# Tuning a minibinder for a bacterial helix-turn-helix protein

The starting design is a helical minibinder of 93 residues, aimed at a bacterial DNA-binding helix-turn-helix protein. All structures and binding changes here come from computation, not from experiment.

Target sequence: MDHYKKIAEAIQFIQKNAVFQPELDEIAKSVNLSPFHFQRLFTEWAGVSPKQFLQYLTLQNAKSILSKPRATLFDAAFEIGLSGTSRLHDLFVKIEGMTPGEFKNGGEKLKNLSQNLFFNHS

Starting binder: SEGDVKLAAALDKAFKEAGGDYEAFLKVARKLVEERLKKLLEMEGTPEVKKRRRQAKTLLKMVNSMEENLDNPKIVEAILVLFFFRARQIARE

The two are predicted to dock like this:
């Protein structure tokens, strides 16, 4: 039997606590596993690390905030638990291949499969 | 890989068309991932093709897990985020 139940619990913990930017040991503790065993289990099941997944969730939260007409990069970074706008910038470039400013200006200049899934039609 | 780019795009379209009906989406998603895996199995088993087979099997495993948890939408929604994240990564590799 796959260990996906512990993975789902970890995802729920990460989603609930993303603003606190939990470390690996905190996430592993939430599902009663050592950090080493949890990382191996999660990575083998998902094909990505827990850290990569937290970073992705953090970015998705930032996109939601930046879609609001008056939101600033500072507001987004603060609300998602990052230490500053340079961290937000680094995440956007790493994961989306665009800056957060480029995304806020429509993001349509860059092709992105996740944008098609969540933010637009056409 | 071109096939994986097409898969990710087809999953995107299917999710949009399902309009929030996770069960309907997952039926289409299963078919799309299974069709991709079938095509990969017909190809010569180079190291790259074998990697793509493992990646497709990972996506199918995620579909299985979501189907088993349709009575808990929060779990399905969490795994969906991971599923689309992974599908996008695979398409870019």
């Amino acid at each position: 039997m796959d260990h996906y139940k512990k993975i789902a619990e970890a995802i729920q913990f990460i989603q609930k606590n993303a603003v606190f930017q939990p470390e690996l040991d905190e996430i592993a503790k939430s599902v009663n596993l050592s950090p080493f065993h949890f990382q191996r289990l999660f990575t083998e099941w998902a094909g990505v690390s827990p850290k990569q997944f937290l970073q992705y969730l953090t970015l998705q939260n930032a996109k939601s905030i930046l879609s609001k007409p008056r939101a600033t990069l500072f507001d987004a970074a603060f609300e998602i638990g990052l230490s500053g706008t340079s961290r937000l910038h680094d995440l956007f470039v790493k994961i989306e291949g665009m800056t957060p400013g480029e995304f806020k200006n429509g993001g349509e200049k860059l092709k992105n499969l996740s944008q098609n899934l969540f933010f637009n039609h056409s | 890989s071109e096939g994986d780019v097409k898969l990710a795009a087809a999953l995107d379209k299917a999710f949009k068309e399902a309009g929030g009906d996770y069960e309907a989406f997952l039926k289409v998603a299963r078919k799309l991932v299974e069709e991709r895996l079938k095509k990969l199995l017909e190809m010569e088993g180079t190291p790259e093709v074998k990697k793509r087979r493992r990646q497709a099997k990972t996506l199918l495993k995620m579909v299985n897990s979501m189907e088993e948890n349709l009575d808990n939408p929060k779990i399905v929604e969490a795994i969906l985020v991971l599923f689309f994240f992974r599908a996008r990564q695979i398409a870019r590799e």

The binder engages mainly through helices 3 and 4. Helix 3 lies along the target's Tyr4, Trp45 and Ala46. From helix 4, Ala78, Val81, Leu82 and Phe85 cover a hydrophobic surface that includes the target's Ile11, Val48, Phe53 and Tyr56. On helix 1, Phe15 reaches the target's Leu117.

Each round makes substitutions in the template, the best binder so far, and is judged against it.

## Round 1

What does K61Y, in helix 3, do?

Prediction: It is expected to weaken binding. The binder's Lys61 rests against the target's Trp45 and hydrogen-bonds to its backbone. Tyrosine keeps the packing but loses the bond, and a salt bridge from binder Arg88 to target Glu96 also disappears. The flexible amine probably suits this spot better than a ring.

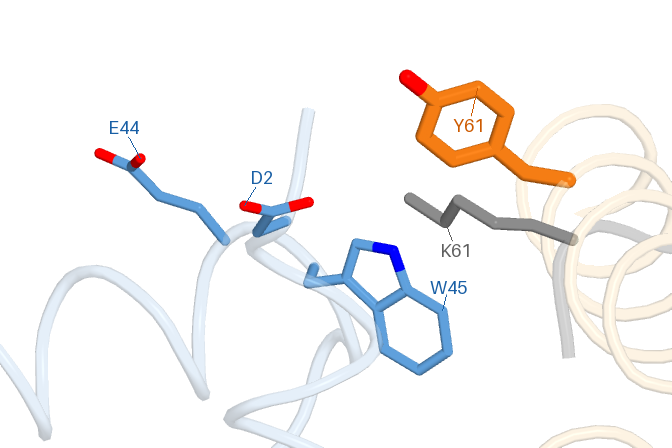
K61Y beside target Glu44 and Trp45, with the old side chain gray, the new one orange and target residues blue. Only one of the repeated predictions is pictured each time, with dashes for its possible hydrogen bonds; the text counts only contacts that most of the models share.

## Round 2

How does K61A/A91V, in helices 3 and 4, fare?

Prediction: The pair is computed to be unfavorable. Alanine at 61 only grazes the target's Trp45 and has no side-chain donor for its backbone. Position 91 makes no lasting contact either way, so losing the lysine is the likelier cause.

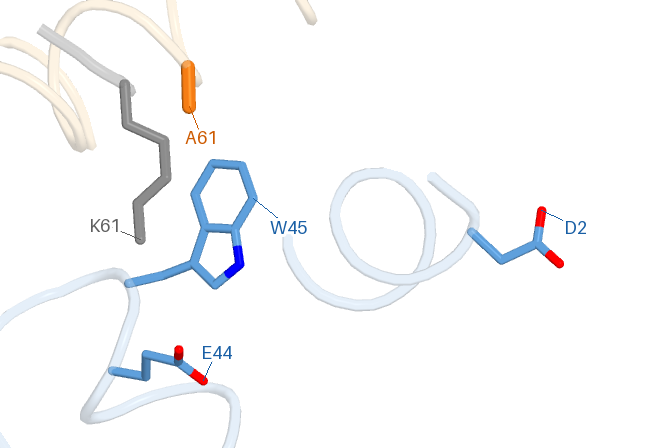
K61A near target Glu44 and Trp45.

## Round 3

What follows from L82V, in the middle of helix 4?

Prediction: This substitution is predicted to impair binding. The binder's Leu82 touches the target's Ile11, Trp45, Ala46 and Phe53. The shorter valine keeps only Phe53 of these, meeting Val48 and Tyr56 instead, and the binder's Lys61 and Met62 stop packing against target Trp45. Leucine's reach seems to hold this cluster together.

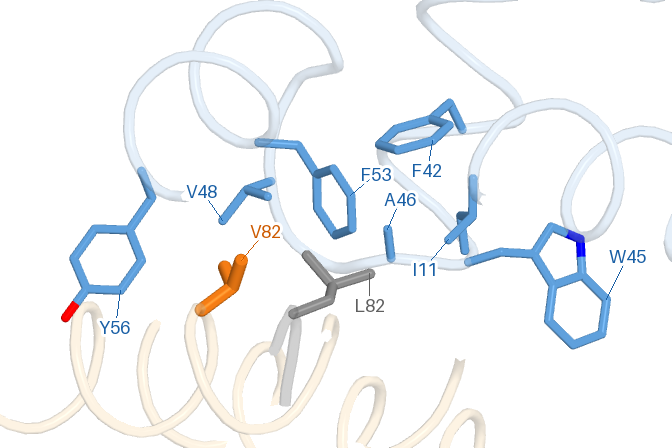
L82V among target Ile11, Trp45, Ala46, Val48, Phe53 and Tyr56.

## Round 4

What about D12E/A78L, in helices 1 and 4?

Prediction: Expect a much weaker binder. The model cannot place it reliably, so new contacts are unknown. In the template, Asp12 just brushes the target's Leu113, while Ala78 sits against its Ile11. Leucine may crowd that spot, though neither substitution is tested alone.

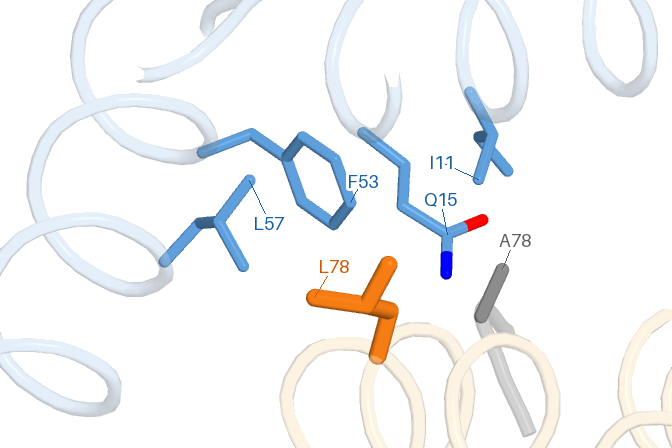
A78L near target Ile11, Gln15, Phe53 and Leu57.

## Round 5

How does helix 1 respond to L11R/F15Y?

Prediction: Computed binding is about unchanged, so the template stays. Binder position 11 makes no regular contact either way, and Tyr15 gives up phenylalanine's contact with the target's Leu117. The binder settles differently, bringing its Ile75 and Ile79 against target Tyr4, which may compensate.

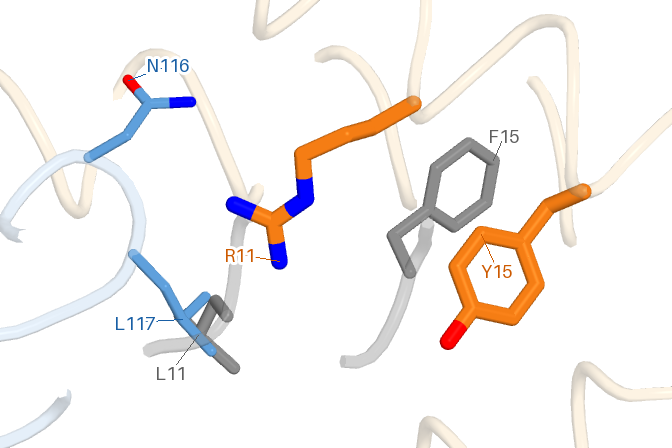
L11R/F15Y near target Asn116 and Leu117, with the old binder overlaid on the new pose.

## Round 6

What is the effect of R86M, in helix 4?

Prediction: The variant is predicted to bind worse. The binder's Arg86 lies against the target's Gly47 and hydrogen-bonds to the Ala46 backbone. Methionine touches target Val48 instead but cannot donate that bond, suggesting that the exposed backbone here prefers a polar partner.

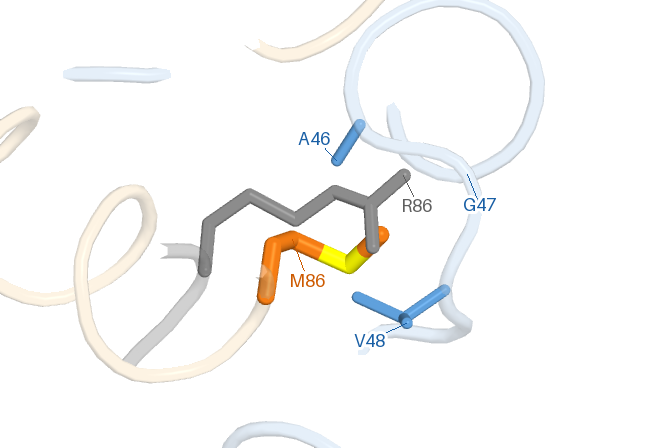
R86M beside target Ala46, Gly47 and Val48.

## Round 7

How does T58Q/S65A, in helix 3, compare?

Prediction: It is predicted to strengthen binding and becomes the template. The binder's Thr58 rested on the target's Ala46, whereas the longer glutamine hydrogen-bonds to the target's Glu44 backbone. Ala65 keeps serine's contact with target Tyr4 and adds Trp45, and alanine also favors a helix. Either substitution could be responsible.

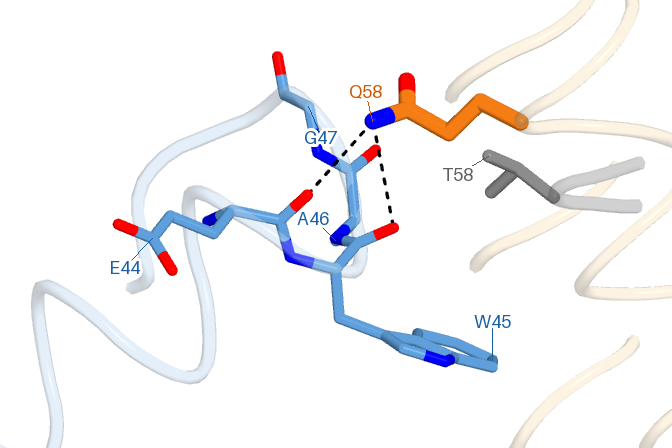
T58Q beside target Glu44, Trp45, Ala46 and Gly47.

## Round 8

What happens with A78F/R86E, both in helix 4?

Prediction: This pair is computed to be strongly unfavorable, and no dependable bound arrangement emerges. The binder's Ala78 fits against the target's Ala8 and Ile11, where a ring may be too bulky. Glutamate at 86 reverses the charge beside target Gly47 and could repel nearby backbone oxygens. Both may contribute.

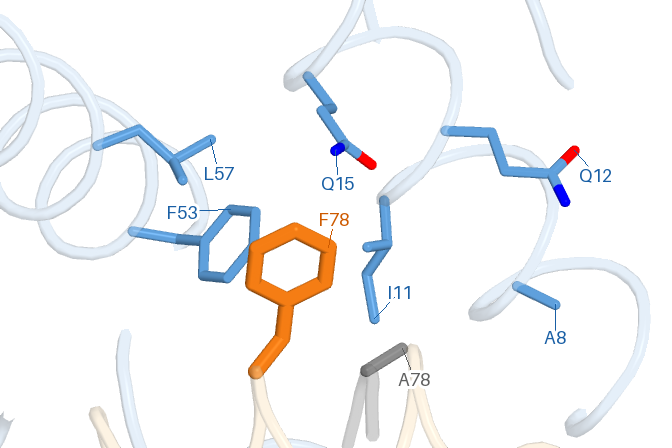
A78F near target Ala8, Ile11, Gln12 and Phe53.

## Round 9

Does R53K, in helix 3, matter?

Prediction: It is computed to be neutral and is not kept. Both side chains are positive, and neither makes lasting contact with the target.

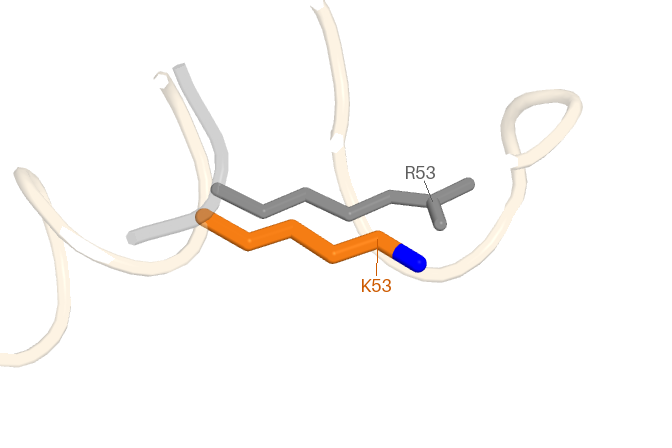
R53K, with no target residue near enough to draw.

## Round 10

How does F15Q/A78I, in helices 1 and 4, perform?

Prediction: Binding is predicted to weaken. Binder position 15 trades the target's Leu117 for Phe118. Ile78 keeps alanine's contacts and adds target Gln12, but the hydrogen bond from the binder's Lys74 backbone to Gln12 disappears. Extra bulk may displace the helix, although Gln15 could share the blame.

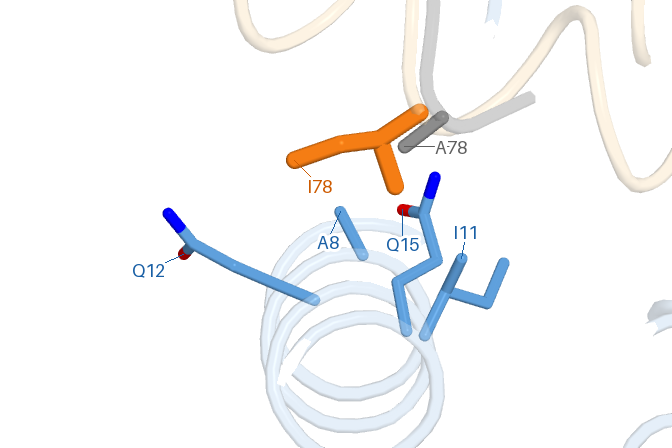
A78I against target Ala8, Ile11 and Gln12.

## Round 11

What does D12L do in helix 1?

Prediction: The result is expected to be a weaker binder. Neither aspartate nor leucine holds a contact with the target here. The binder's Phe85 loses touch with target Gln52, but the contacts offer no clear explanation.

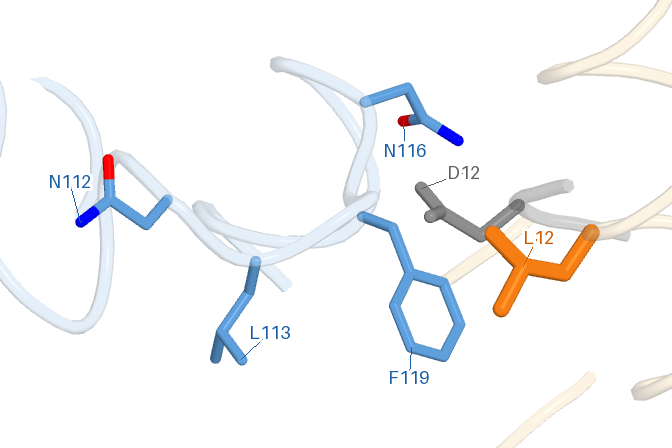
D12L near target Asn112, Leu113, Asn116 and Phe119.

## Round 12

What comes of K61T/F85L, in helices 3 and 4?

Prediction: Together they are predicted to impair binding. Thr61 leans on the target's Trp45, which lysine only skims in this template. Leu85 retains target Val48 and Tyr56 but loses Gln52 and Phe53. A broad ring probably covers this aromatic patch better, though the pairing leaves the cause uncertain.

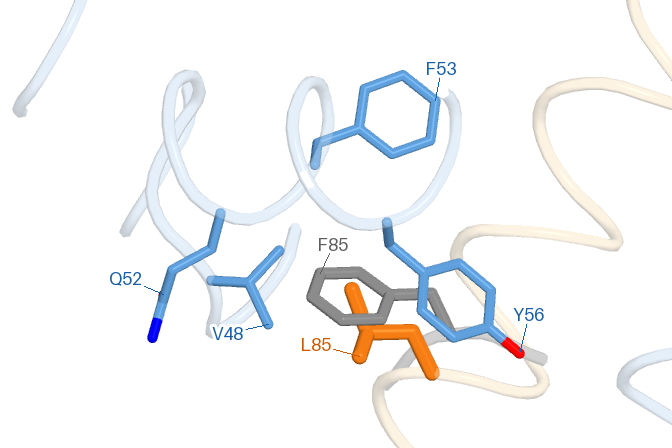
F85L facing target Val48, Gln52, Phe53 and Tyr56.

## Round 13

How does N69K/R92N, in helices 3 and 4, turn out?

Prediction: This variant is predicted to bind worse. Lys69 replaces asparagine's hydrogen bond to the target's Tyr4 with simple packing, and the shorter Asn92 loses arginine's faint contact with target Ile95 and Glu96. The binder also moves, separating its Leu82 from target Trp45, so the cost may be spread out.

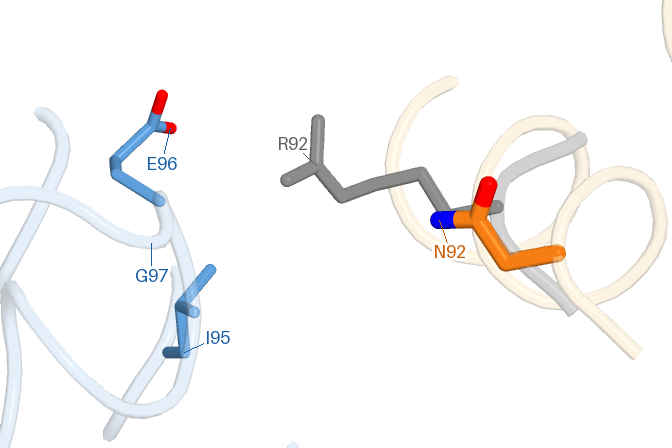
R92N near target Ile95, Glu96 and Gly97.

## Round 14

What does M62I change in helix 3?

Prediction: It is computed to be unfavorable. The binder's Met62 spans the target's Trp45 and Ala46, while isoleucine reaches only Trp45. The bond from binder Lys74 to target Gln12 also goes. An unbranched, flexible chain probably fits this surface better.

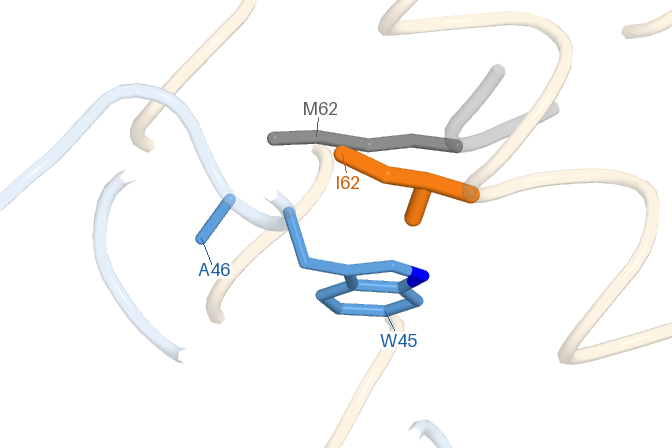
M62I beside target Trp45 and Ala46.

## Round 15

And A78R, in helix 4?

Prediction: Arginine is predicted to weaken binding. It keeps the target's Ile11 and hydrogen-bonds to Gln12, but contact with target Ala8 is lost, as is the binder's Lys74 backbone bond to Gln12. With rounds 4, 8 and 10, this single substitution suggests that position 78 has little room to spare.

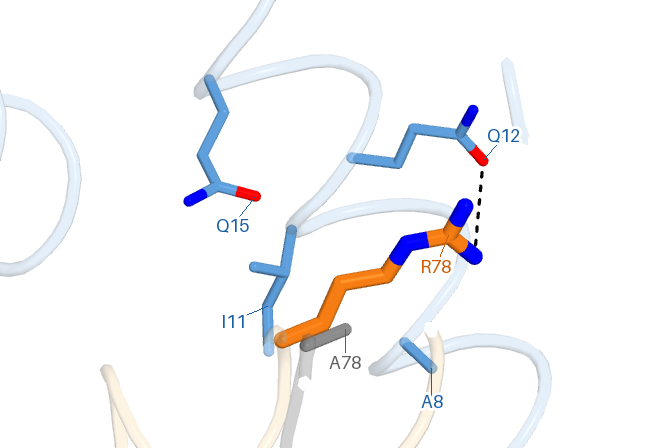
A78R near target Ala8, Ile11, Gln12 and Gln15.

## Round 16

What is the effect of Q58T/E68W, in helix 3?

Prediction: Little change in binding is expected, and the template stands. Thr58 gives up the bond to the target's Glu44 backbone and returns to Ala46. Trp68 lies against target Tyr4, where glutamate made a hydrogen bond. The binder's Lys61 regains its bond to the target's Trp45 backbone, perhaps offsetting these losses.

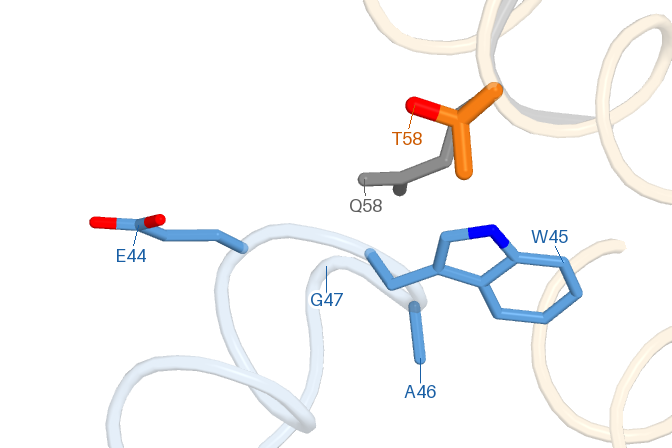
Q58T beside target Glu44, Trp45, Ala46 and Gly47.

## Round 17

What does I75E do, early in helix 4?

Prediction: It is predicted to improve binding and is carried forward as the template. The binder's Ile75 hardly reaches the target's Ala8 and Gln12. Glutamate lies along target Tyr4 and Ala8 and forms a salt bridge with Lys5, while binder Ile79 gains contact with target Tyr4 and Ile7. The charge pair and added packing apparently outweigh the lost hydrogen bonds from binder Glu68 and Asn69 to target Tyr4.

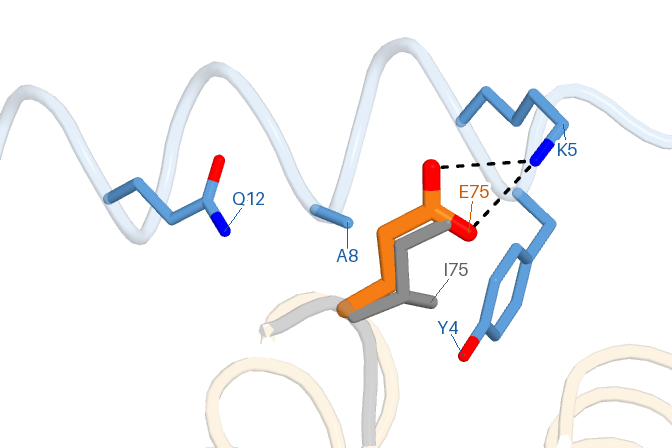
I75E beside target Tyr4, Lys5, Ala8 and Gln12.

## Round 18

How does D12Q/F15Y, in helix 1, compare?

Prediction: Modelled binding stays roughly level, so neither is adopted. In this template, Asp12 touches the target's Leu113 and hydrogen-bonds to Ser114, whereas glutamine only brushes Leu113. Tyr15 preserves the ring contact with target Leu117. The binder's Arg88 takes over from Arg92 in pairing with target Glu96, suggesting an adaptable edge.

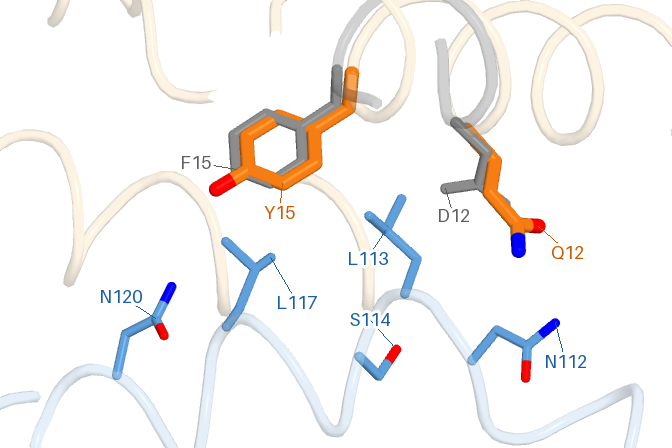
D12Q/F15Y near target Leu113, Ser114 and Leu117.

## Round 19

What follows from Q58V/R92K, in helices 3 and 4?

Prediction: The pair is computed to make little difference and is set aside. Val58 cannot make glutamine's hydrogen bonds to the backbone of target Glu44 and Trp45. Lys92 bonds to the target's Ile95 backbone in place of arginine's salt bridge with Glu96. As in round 16, Gln58 looks replaceable.

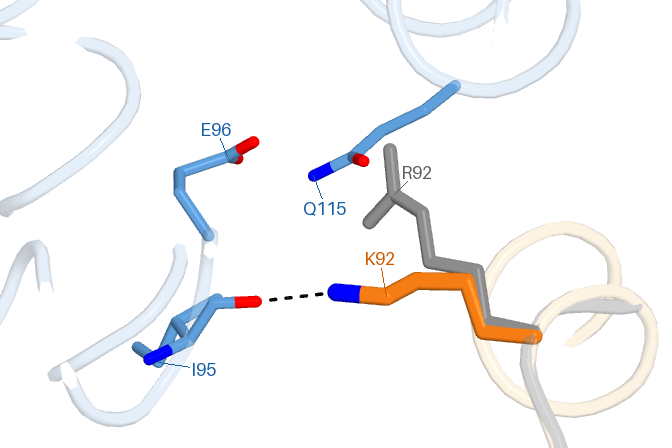
R92K near target Ile95 and Glu96, with the old binder overlaid on the new pose.

## The final design

The best design, from round 17, carries T58Q/S65A/I75E. It is predicted to bind far better than the starting design, with a confidently modelled interface.

Final binder: SEGDVKLAAALDKAFKEAGGDYEAFLKVARKLVEERLKKLLEMEGTPEVKKRRRQAKQLLKMVNAMEENLDNPKEVEAILVLFFFRARQIARE

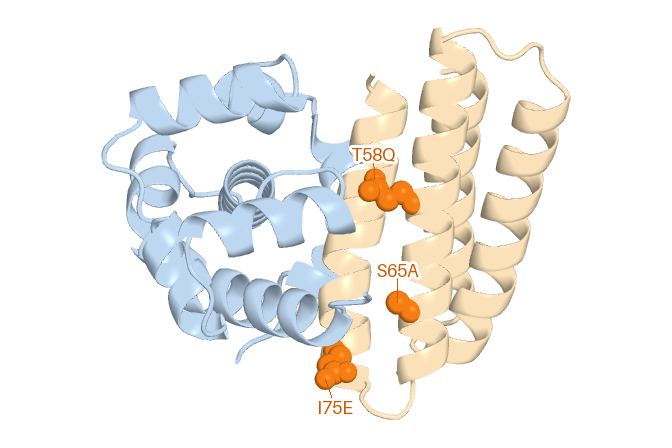
The final complex, with the target pale blue, the binder pale orange and side chains changed from the start as orange spheres.

## What this target wants

The predictions favor a closely fitted hydrophobic center: binder Leu82 among target Ile11, Trp45, Ala46 and Phe53, and the flexible Met62 across target Trp45 and Ala46. The binder's Ile79 and Val81 extend this center. Position 85 probably needs its aromatic ring, and position 78 does best as a small alanine against target Ile11.

Around the center, they favor an acid at binder position 75, facing target Lys5, and long hydrogen-bond donors, Lys61 and Arg86, toward the target backbone from Trp45 to Gly47. Gln58 and Ala65 are favored as a pair, though position 58 appears tolerant. Binder position 15 accepts phenylalanine or tyrosine, and position 92 arginine or lysine.

The predictions argue against enlarging binder position 78, putting valine at 82 or isoleucine at 62, replacing the positive side chains at 61 and 86, and putting leucine at 12.